Side-chain changes in a minibinder against 3-hydroxydecanoyl-ACP dehydratase

The target, 3-hydroxydecanoyl-ACP dehydratase from Cerasicoccus: MNHAIPPISELIPHEPPMILIDRILELSADCVHAETTLQPGALDDNGTGVSSAWSLEIVAQACAALIGQHYRDQGFREGRLIKSSRWTLSTLHLPTAQLLTIHATIEAASDMGIFLFNGELRAGDTCLAEGQLTILAR

The starting binder, 82 residues long: GEKYKFRRVTLEDYPDVIAFIAVWENEDGQWEATAIIVTRDEEDPDLYKVDYVDLEEFFDSPDEIDNDKAAELIEEALKELN

The site on the target includes a largely nonpolar helical patch (Ala53, Trp54, Leu56), a strand (Arg80 to Ser84) and the loop beyond it (Trp87 to Leu92). The binder meets it with a β-sheet, whose fourth strand pairs with that loop through backbone hydrogen bonds. Every structure and outcome here comes from computation, and none from the laboratory. Each mutant is compared with the template, the best design so far, and its mutations are carried forward only if it improves on that design.

When p.Glu2Tyr/p.Glu32Tyr/p.Tyr48Ser is introduced into the starting binder, predicted binding declines sharply. In the template, binder Glu32 forms a salt bridge with target Arg80, binder Tyr48 lies against target Leu89, Thr91 and Leu92, and binder Glu2 only grazes target Met18. The mutant cannot be placed reliably on the target. Losing the charge pair or the large ring could be responsible, but the mutations cannot be separated.

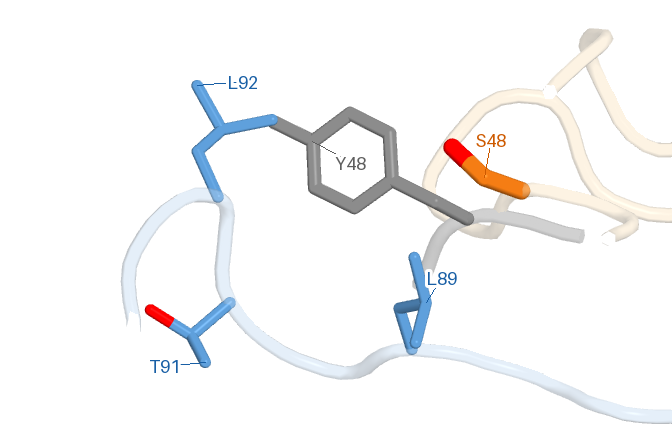
Binder p.Tyr48Ser beside target Leu89, Thr91 and Leu92, with the old side chain gray, the new one orange and target residues blue. Only one of the repeated predictions is pictured each time, with dashes for its possible hydrogen bonds; a bond that most other predictions lack is treated as absent in the text.

Within the binder, p.Val38Ile greatly increases predicted affinity. Valine, on the third strand, contacts target Leu89, whereas isoleucine also reaches target Ala53. The extra carbon probably fills a nonpolar gap between helix and loop while preserving the β-branched shape that suits a strand. Elsewhere, binder Tyr4 gains contact with target Trp54, and binder Glu27 pairs with target Arg138. This mutant becomes the template.

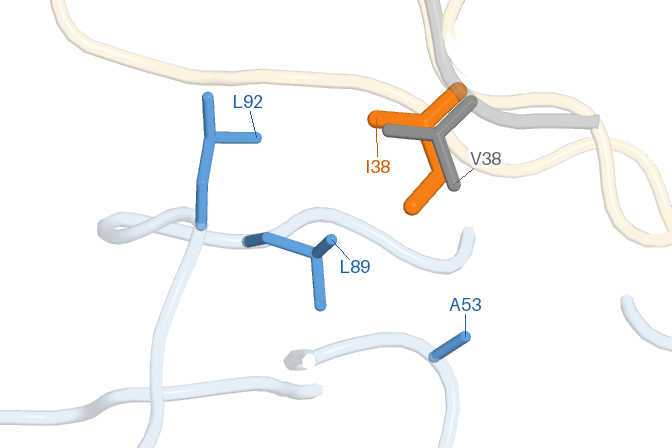
Binder p.Val38Ile with target Ala53, Leu89 and Leu92.

The binder is changed by p.Tyr48Asn/p.Lys49Arg, and a severe impairment of binding is predicted. Binder Asn48 keeps the backbone hydrogen bond to target Leu89 and still touches Leu89 and Leu92, but loses Thr91. Binder residue 49 is marginal to the interface as either lysine or arginine. The likelier cause is that a small amide covers the target's leucines poorly, though neither mutation is tested alone.

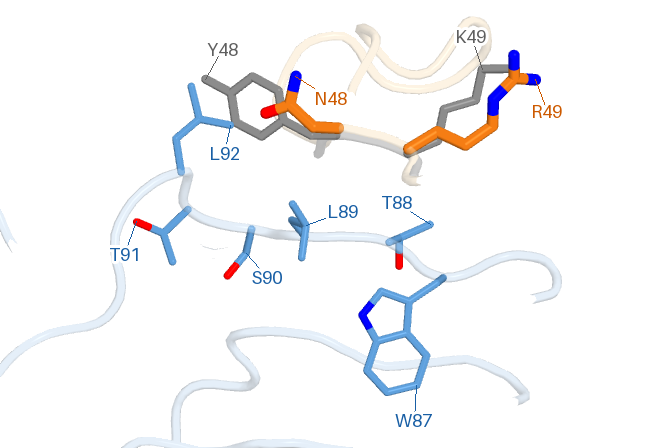
Binder p.Tyr48Asn/p.Lys49Arg along target Trp87 to Leu92.

Modeling suggests that, with p.Lys3Asp/p.Ile38Val/p.Leu47Glu, the binder loses much of its affinity. No dependable binding arrangement emerges. The mutant gives up the isoleucine that reaches target Ala53, and puts a charge where binder Leu47 rests on target Ser90. Binder Lys3 has no lasting contact to lose. Since the starting design is placed on the target with Val38, the new acidic residues probably add to the damage.

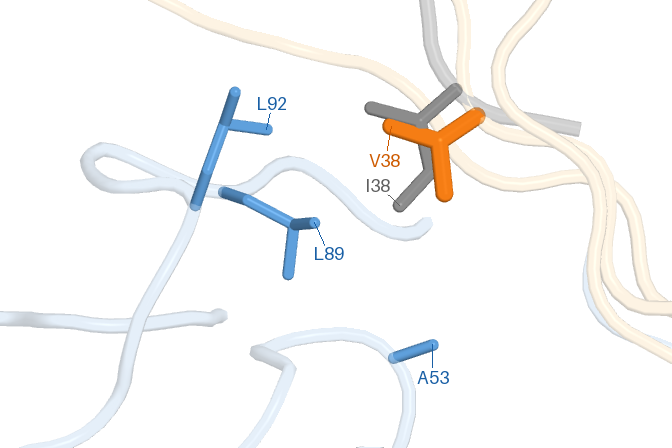
Binder p.Ile38Val with target Ala53, Leu89 and Leu92.

Should p.Trp24Glu/p.Val50Ala be made, recognition of the target is expected to improve. Binder Trp24 lies against target Arg80, which the glutamate only brushes, although its charge is complementary. Binder Ala50 retains valine's contacts with target Trp87 and Leu89, and the backbones of binder residues 50 and 52 now hydrogen-bond to target Ser84. A smaller side chain may let the strand settle closer, but either mutation could supply the gain. Both enter the template.

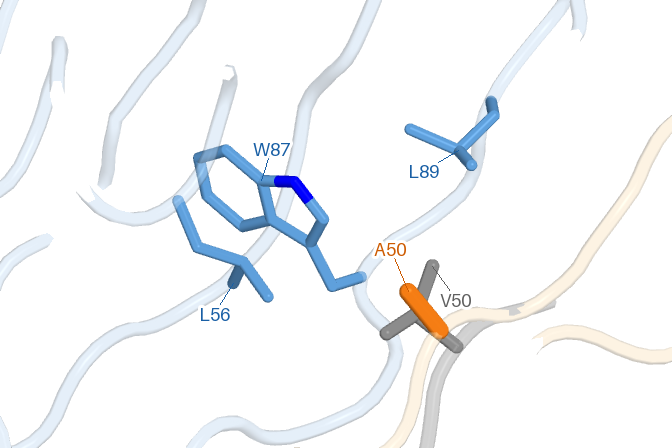
Binder p.Val50Ala with target Leu56, Trp87 and Leu89.

When p.Ile36Leu/p.Asp51Glu is introduced, computed binding falls steeply. Binder Leu36 contacts target Ala53 and Leu56 just as isoleucine does, while binder residue 51 loses a faint contact with target Ser84. Other binder residues suffer: Ile38 leaves target Ala53, Tyr4 leaves target Met18, and Ala50 loses its bond to target Ser84. Leucine's different branching may disturb the fit of the sheet, though the glutamate could also contribute.

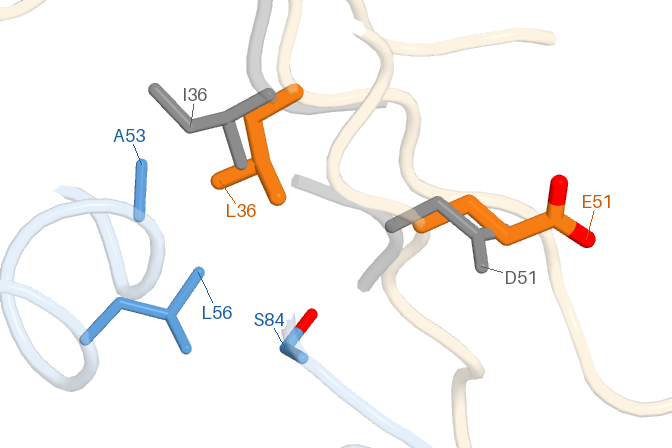
Binder p.Ile36Leu/p.Asp51Glu with target Ala53, Leu56 and Ser84.

The p.Tyr52Phe change leaves predicted affinity essentially unaltered. Removing the hydroxyl costs a hydrogen bond to the backbone of target Leu81, and contact with target Lys83 also goes. The ring still sits against target Leu56, Leu81 and Ile82, suggesting that nonpolar contact matters more here than the hydroxyl. The template keeps tyrosine.

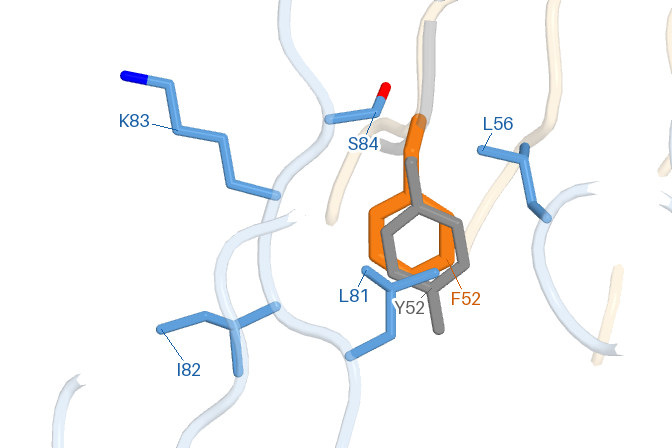
Binder p.Tyr52Phe with target Leu56 and Leu81 to Ser84.

The binder next receives p.Phe6Val/p.Phe20Leu/p.Tyr48Met. What follows in the prediction is a large impairment. The mutant has no reliable position on the target. In the template, binder Phe6 covers target Ala53 and Trp54, binder Phe20 meets target Ser51 and Ala53, and binder Tyr48 covers the target loop. All the replacements are nonpolar, so hydrophobicity alone seems insufficient, and size or shape probably matters at one or more of these positions.

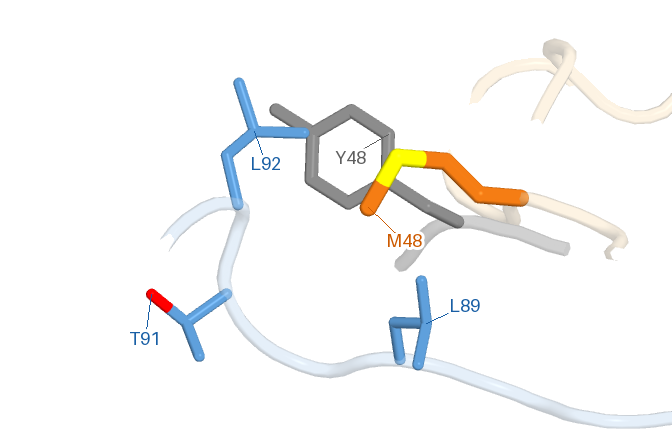
Binder p.Tyr48Met with target Leu89, Thr91 and Leu92.

Modeling indicates that, with p.Phe6Met/p.Glu25Leu/p.Asp54Gln, the binder gains affinity. Binder Met6 preserves the contacts with target Ala53 and Trp54, so an aromatic ring is not required there. Binder Gln54, longer than aspartate and uncharged, newly reaches target Ile82, while binder residue 25 stays out of contact. Binder Tyr52 shifts from target Leu56 toward Ser84, and binder Ala50 loses target Leu89. The Ile82 contact is a plausible benefit, but credit belongs to the set, which becomes the template.

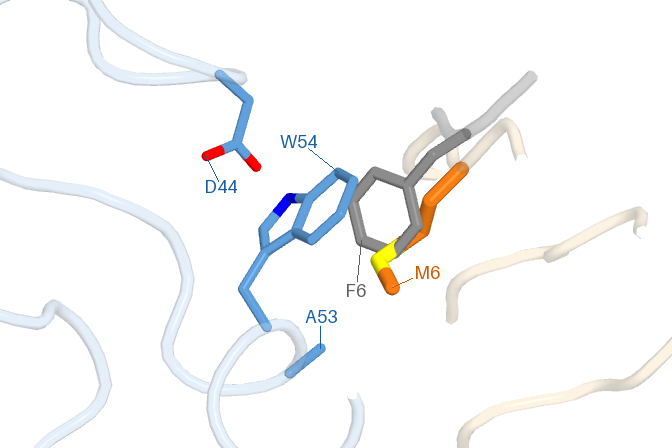
Binder p.Phe6Met with target Asp44, Ala53 and Trp54.

Should p.Tyr4Phe/p.Val53Glu/p.Phe58Ala be made, recognition is predicted to deteriorate. Binder Phe4 keeps tyrosine's contacts with target Met18, Trp54 and Glu57, and binder residues 53 and 58 have no steady contact before or after. The visible losses are indirect: binder Gln54 leaves target Ile82, and binder Tyr52 no longer hydrogen-bonds to target Leu81.

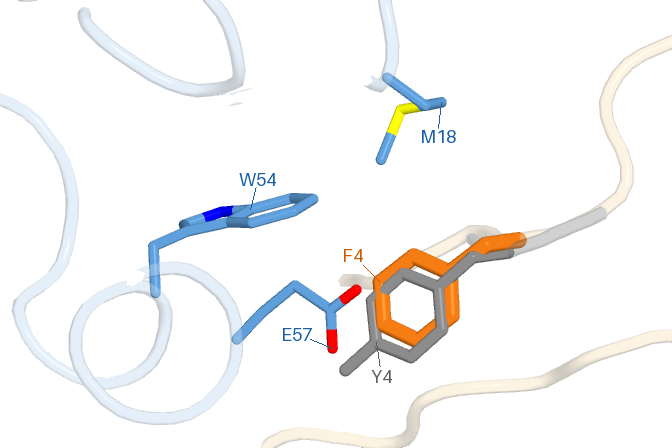
Binder p.Tyr4Phe with target Met18, Trp54 and Glu57.

When only p.Tyr4Phe/p.Val53Glu is introduced, modeled binding again declines. The decline therefore does not require replacing binder Phe58. Binder Phe4 keeps the same partners, and binder Glu53 skims target Ile82 and Lys83. The bond from binder Tyr52 to target Leu81 disappears again, but p.Tyr52Phe loses it without penalty. The contacts leave open whether the missing hydroxyl at position 4 or the new charge on the strand is responsible.

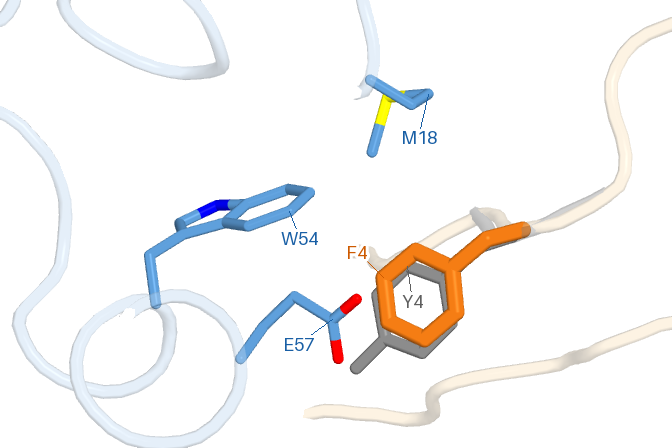
Binder p.Tyr4Phe beside target Met18, Trp54 and Glu57.

Within the binder, p.Met6Phe/p.Glu32Tyr/p.Ile36Asn greatly decreases predicted affinity. Binder Tyr32 cannot form the salt bridge with target Arg80, and binder Asn36 loses target Leu56, leaving a polar amide beside target Ala53. Binder Phe6, familiar from earlier templates, keeps its helix contacts and adds target Asp44. Positions 32 and 36 are thus the stronger suspects.

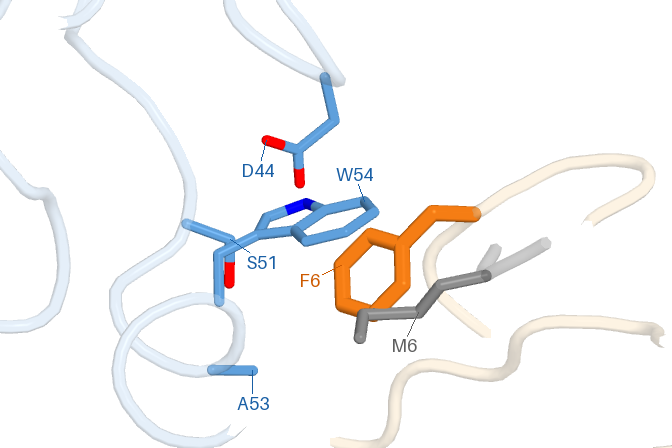
Binder p.Met6Phe with target Asp44, Ser51, Ala53 and Trp54.

The binder is changed by p.Glu27Asp/p.Glu32Asp/p.Tyr52Met, with no net effect on predicted binding. Binder Asp32 preserves the salt bridge with target Arg80, and binder Asp27 pairs with target Arg138 while remaining near the like charge of target Glu78. Binder Met52 gives up tyrosine's hydrogen bonds and target Ile82, but contacts target Leu56, Leu81, Lys83 and Ser84. Conserving charge and nonpolar bulk appears sufficient, although gains and losses may cancel.

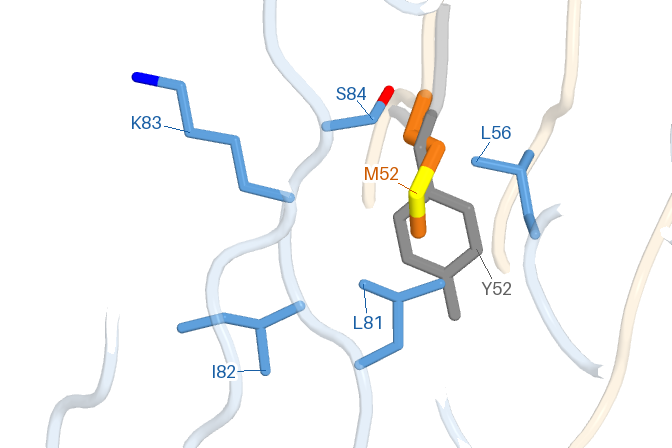
Binder p.Tyr52Met with target Leu56 and Leu81 to Ser84.

Modeling suggests that, with p.Asp44Asn, the binder retains its affinity. This binder loop residue makes no lasting contact in either form, which probably explains why its charge is dispensable.

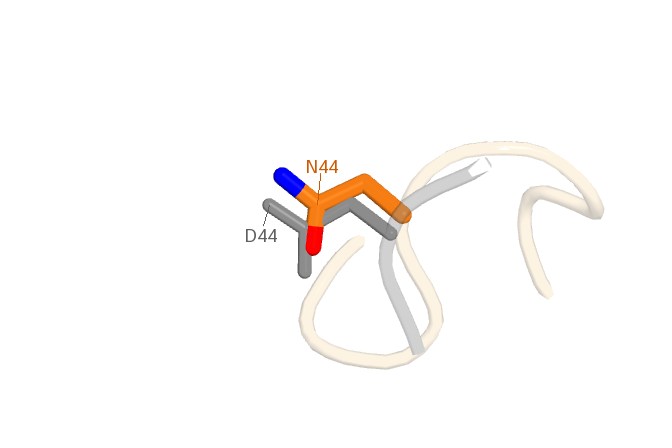
Binder p.Asp44Asn, with no target residue near enough to draw.

Should p.Glu2Leu/p.Glu24Gln/p.Gln54Leu be made, recognition is expected to continue much as before. Binder Leu54 meets target Ile82 as glutamine does, suggesting that reach matters more than polarity. Binder Gln24 makes weaker contact with target Arg80, and binder Leu2 only grazes target Met18.

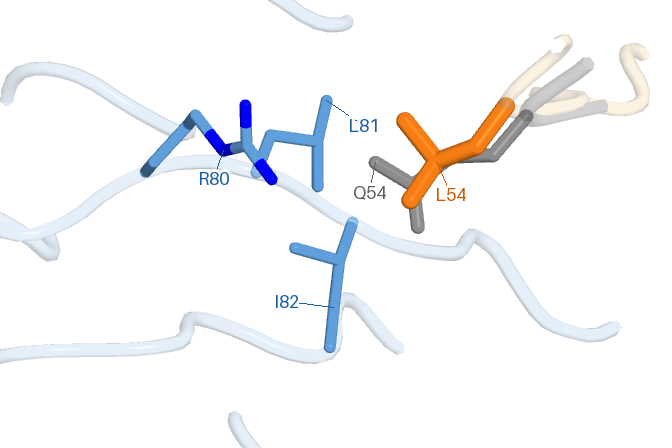
Binder p.Gln54Leu with target Arg80, Leu81 and Ile82.

When p.Glu24Lys/p.Glu43Arg is introduced, predicted binding holds steady. Binder Lys24 lightly touches target His14 and Arg80, and binder residue 43 remains out of contact. Tolerance of a reversed charge beside target Arg80 argues that the earlier gain from p.Trp24Glu/p.Val50Ala owes little to charge attraction.

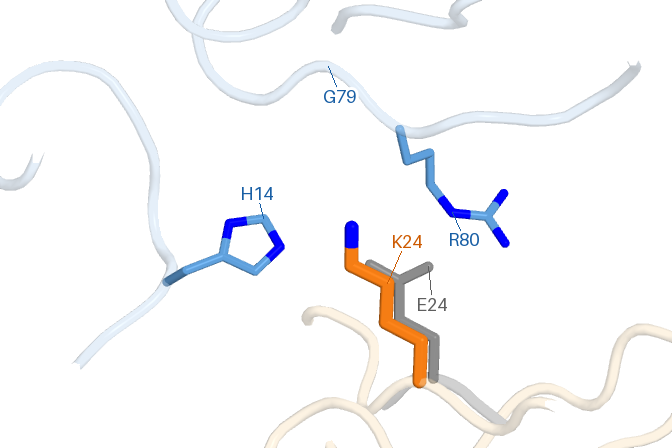
Binder p.Glu24Lys with target His14, Gly79 and Arg80.

On its own, p.Glu27Asp does not appreciably alter computed affinity. The shorter acid stays close to target Glu78, so any repulsion presumably persists. Binder Glu24 gains a salt bridge with target Arg80, without evident benefit.

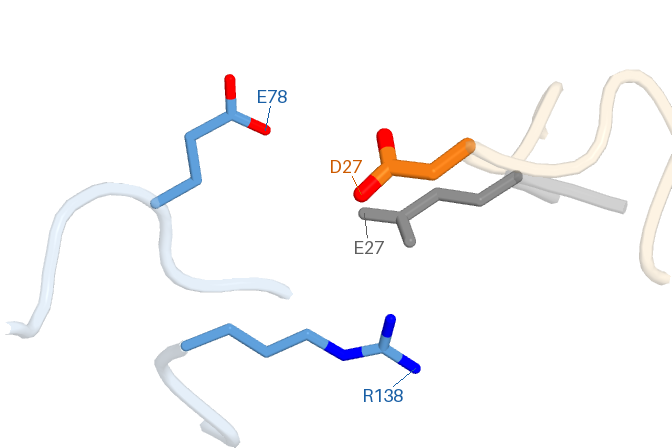
Binder p.Glu27Asp with target Glu78 and Arg138.

The binder is changed by p.Asp46Gly, and no net effect on binding is predicted. Both residues make only glancing contact with target Ser90, so the side chain at this loop position seems to contribute little.

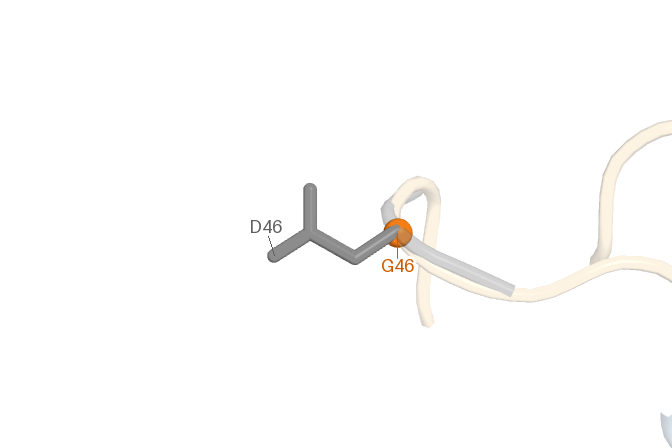
Binder p.Asp46Gly, with no target residue near enough to draw.

Modeling indicates that, with p.Gly1Ala, the binder keeps about the same affinity. The backbone hydrogen bond from binder Gly1 to target Glu15 gives way to a slight touch, and binder Glu27 gains contact with target Arg138. An exposed bond at a chain end is probably worth little.

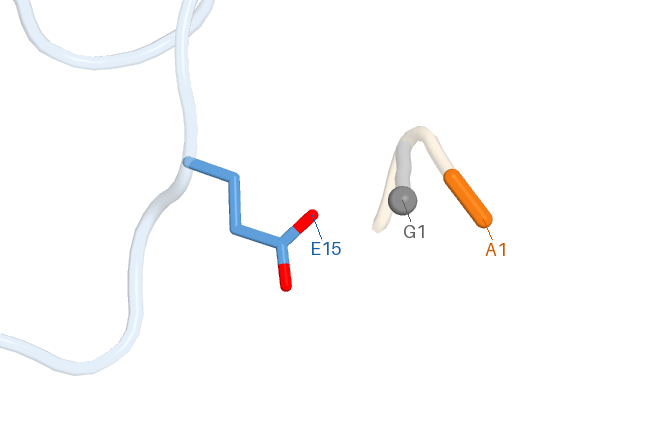
Binder p.Gly1Ala with target Glu15.

The best design overall carries p.Phe6Met/p.Trp24Glu/p.Glu25Leu/p.Val38Ile/p.Val50Ala/p.Asp54Gln. It is predicted to bind far better than the starting design, through a confidently modeled interface.

Its sequence is: GEKYKMRRVTLEDYPDVIAFIAVELNEDGQWEATAIIITRDEEDPDLYKADYVQLEEFFDSPDEIDNDKAAELIEEALKELN

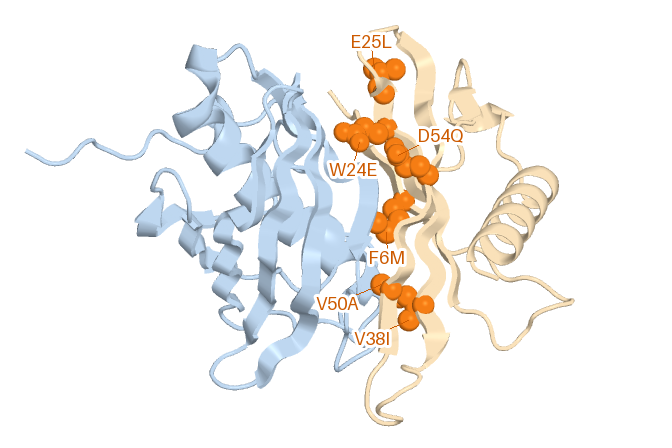
The final complex, with the target pale blue, the binder pale orange and side chains that differ from the start as orange spheres.

The predictions favor a closely fitted nonpolar sheet over the target's helix and loop. The clearest preference is for isoleucine at binder position 38, spanning target Ala53 and Leu89. Around it, they favor binder Ile36 against target Leu56, and binder Tyr4, Met6 and Phe20 over the helical patch. On the binder's fourth strand, they favor Tyr48 over target Leu89 to Leu92, a small residue at 50, a large, mostly nonpolar one at 52, and glutamine or leucine at 54 to reach target Ile82, with backbone pairing to the target loop intact. An acid at binder position 32 suits target Arg80, while binder positions 1, 24, 44 and 46 tolerate the changes examined here.

The changes to avoid, all inferred from combined mutations, are shrinking binder Tyr48, reshaping or making polar binder Ile36, removing the charge at binder position 32, placing an acid at binder position 47, and pairing p.Tyr4Phe with p.Val53Glu.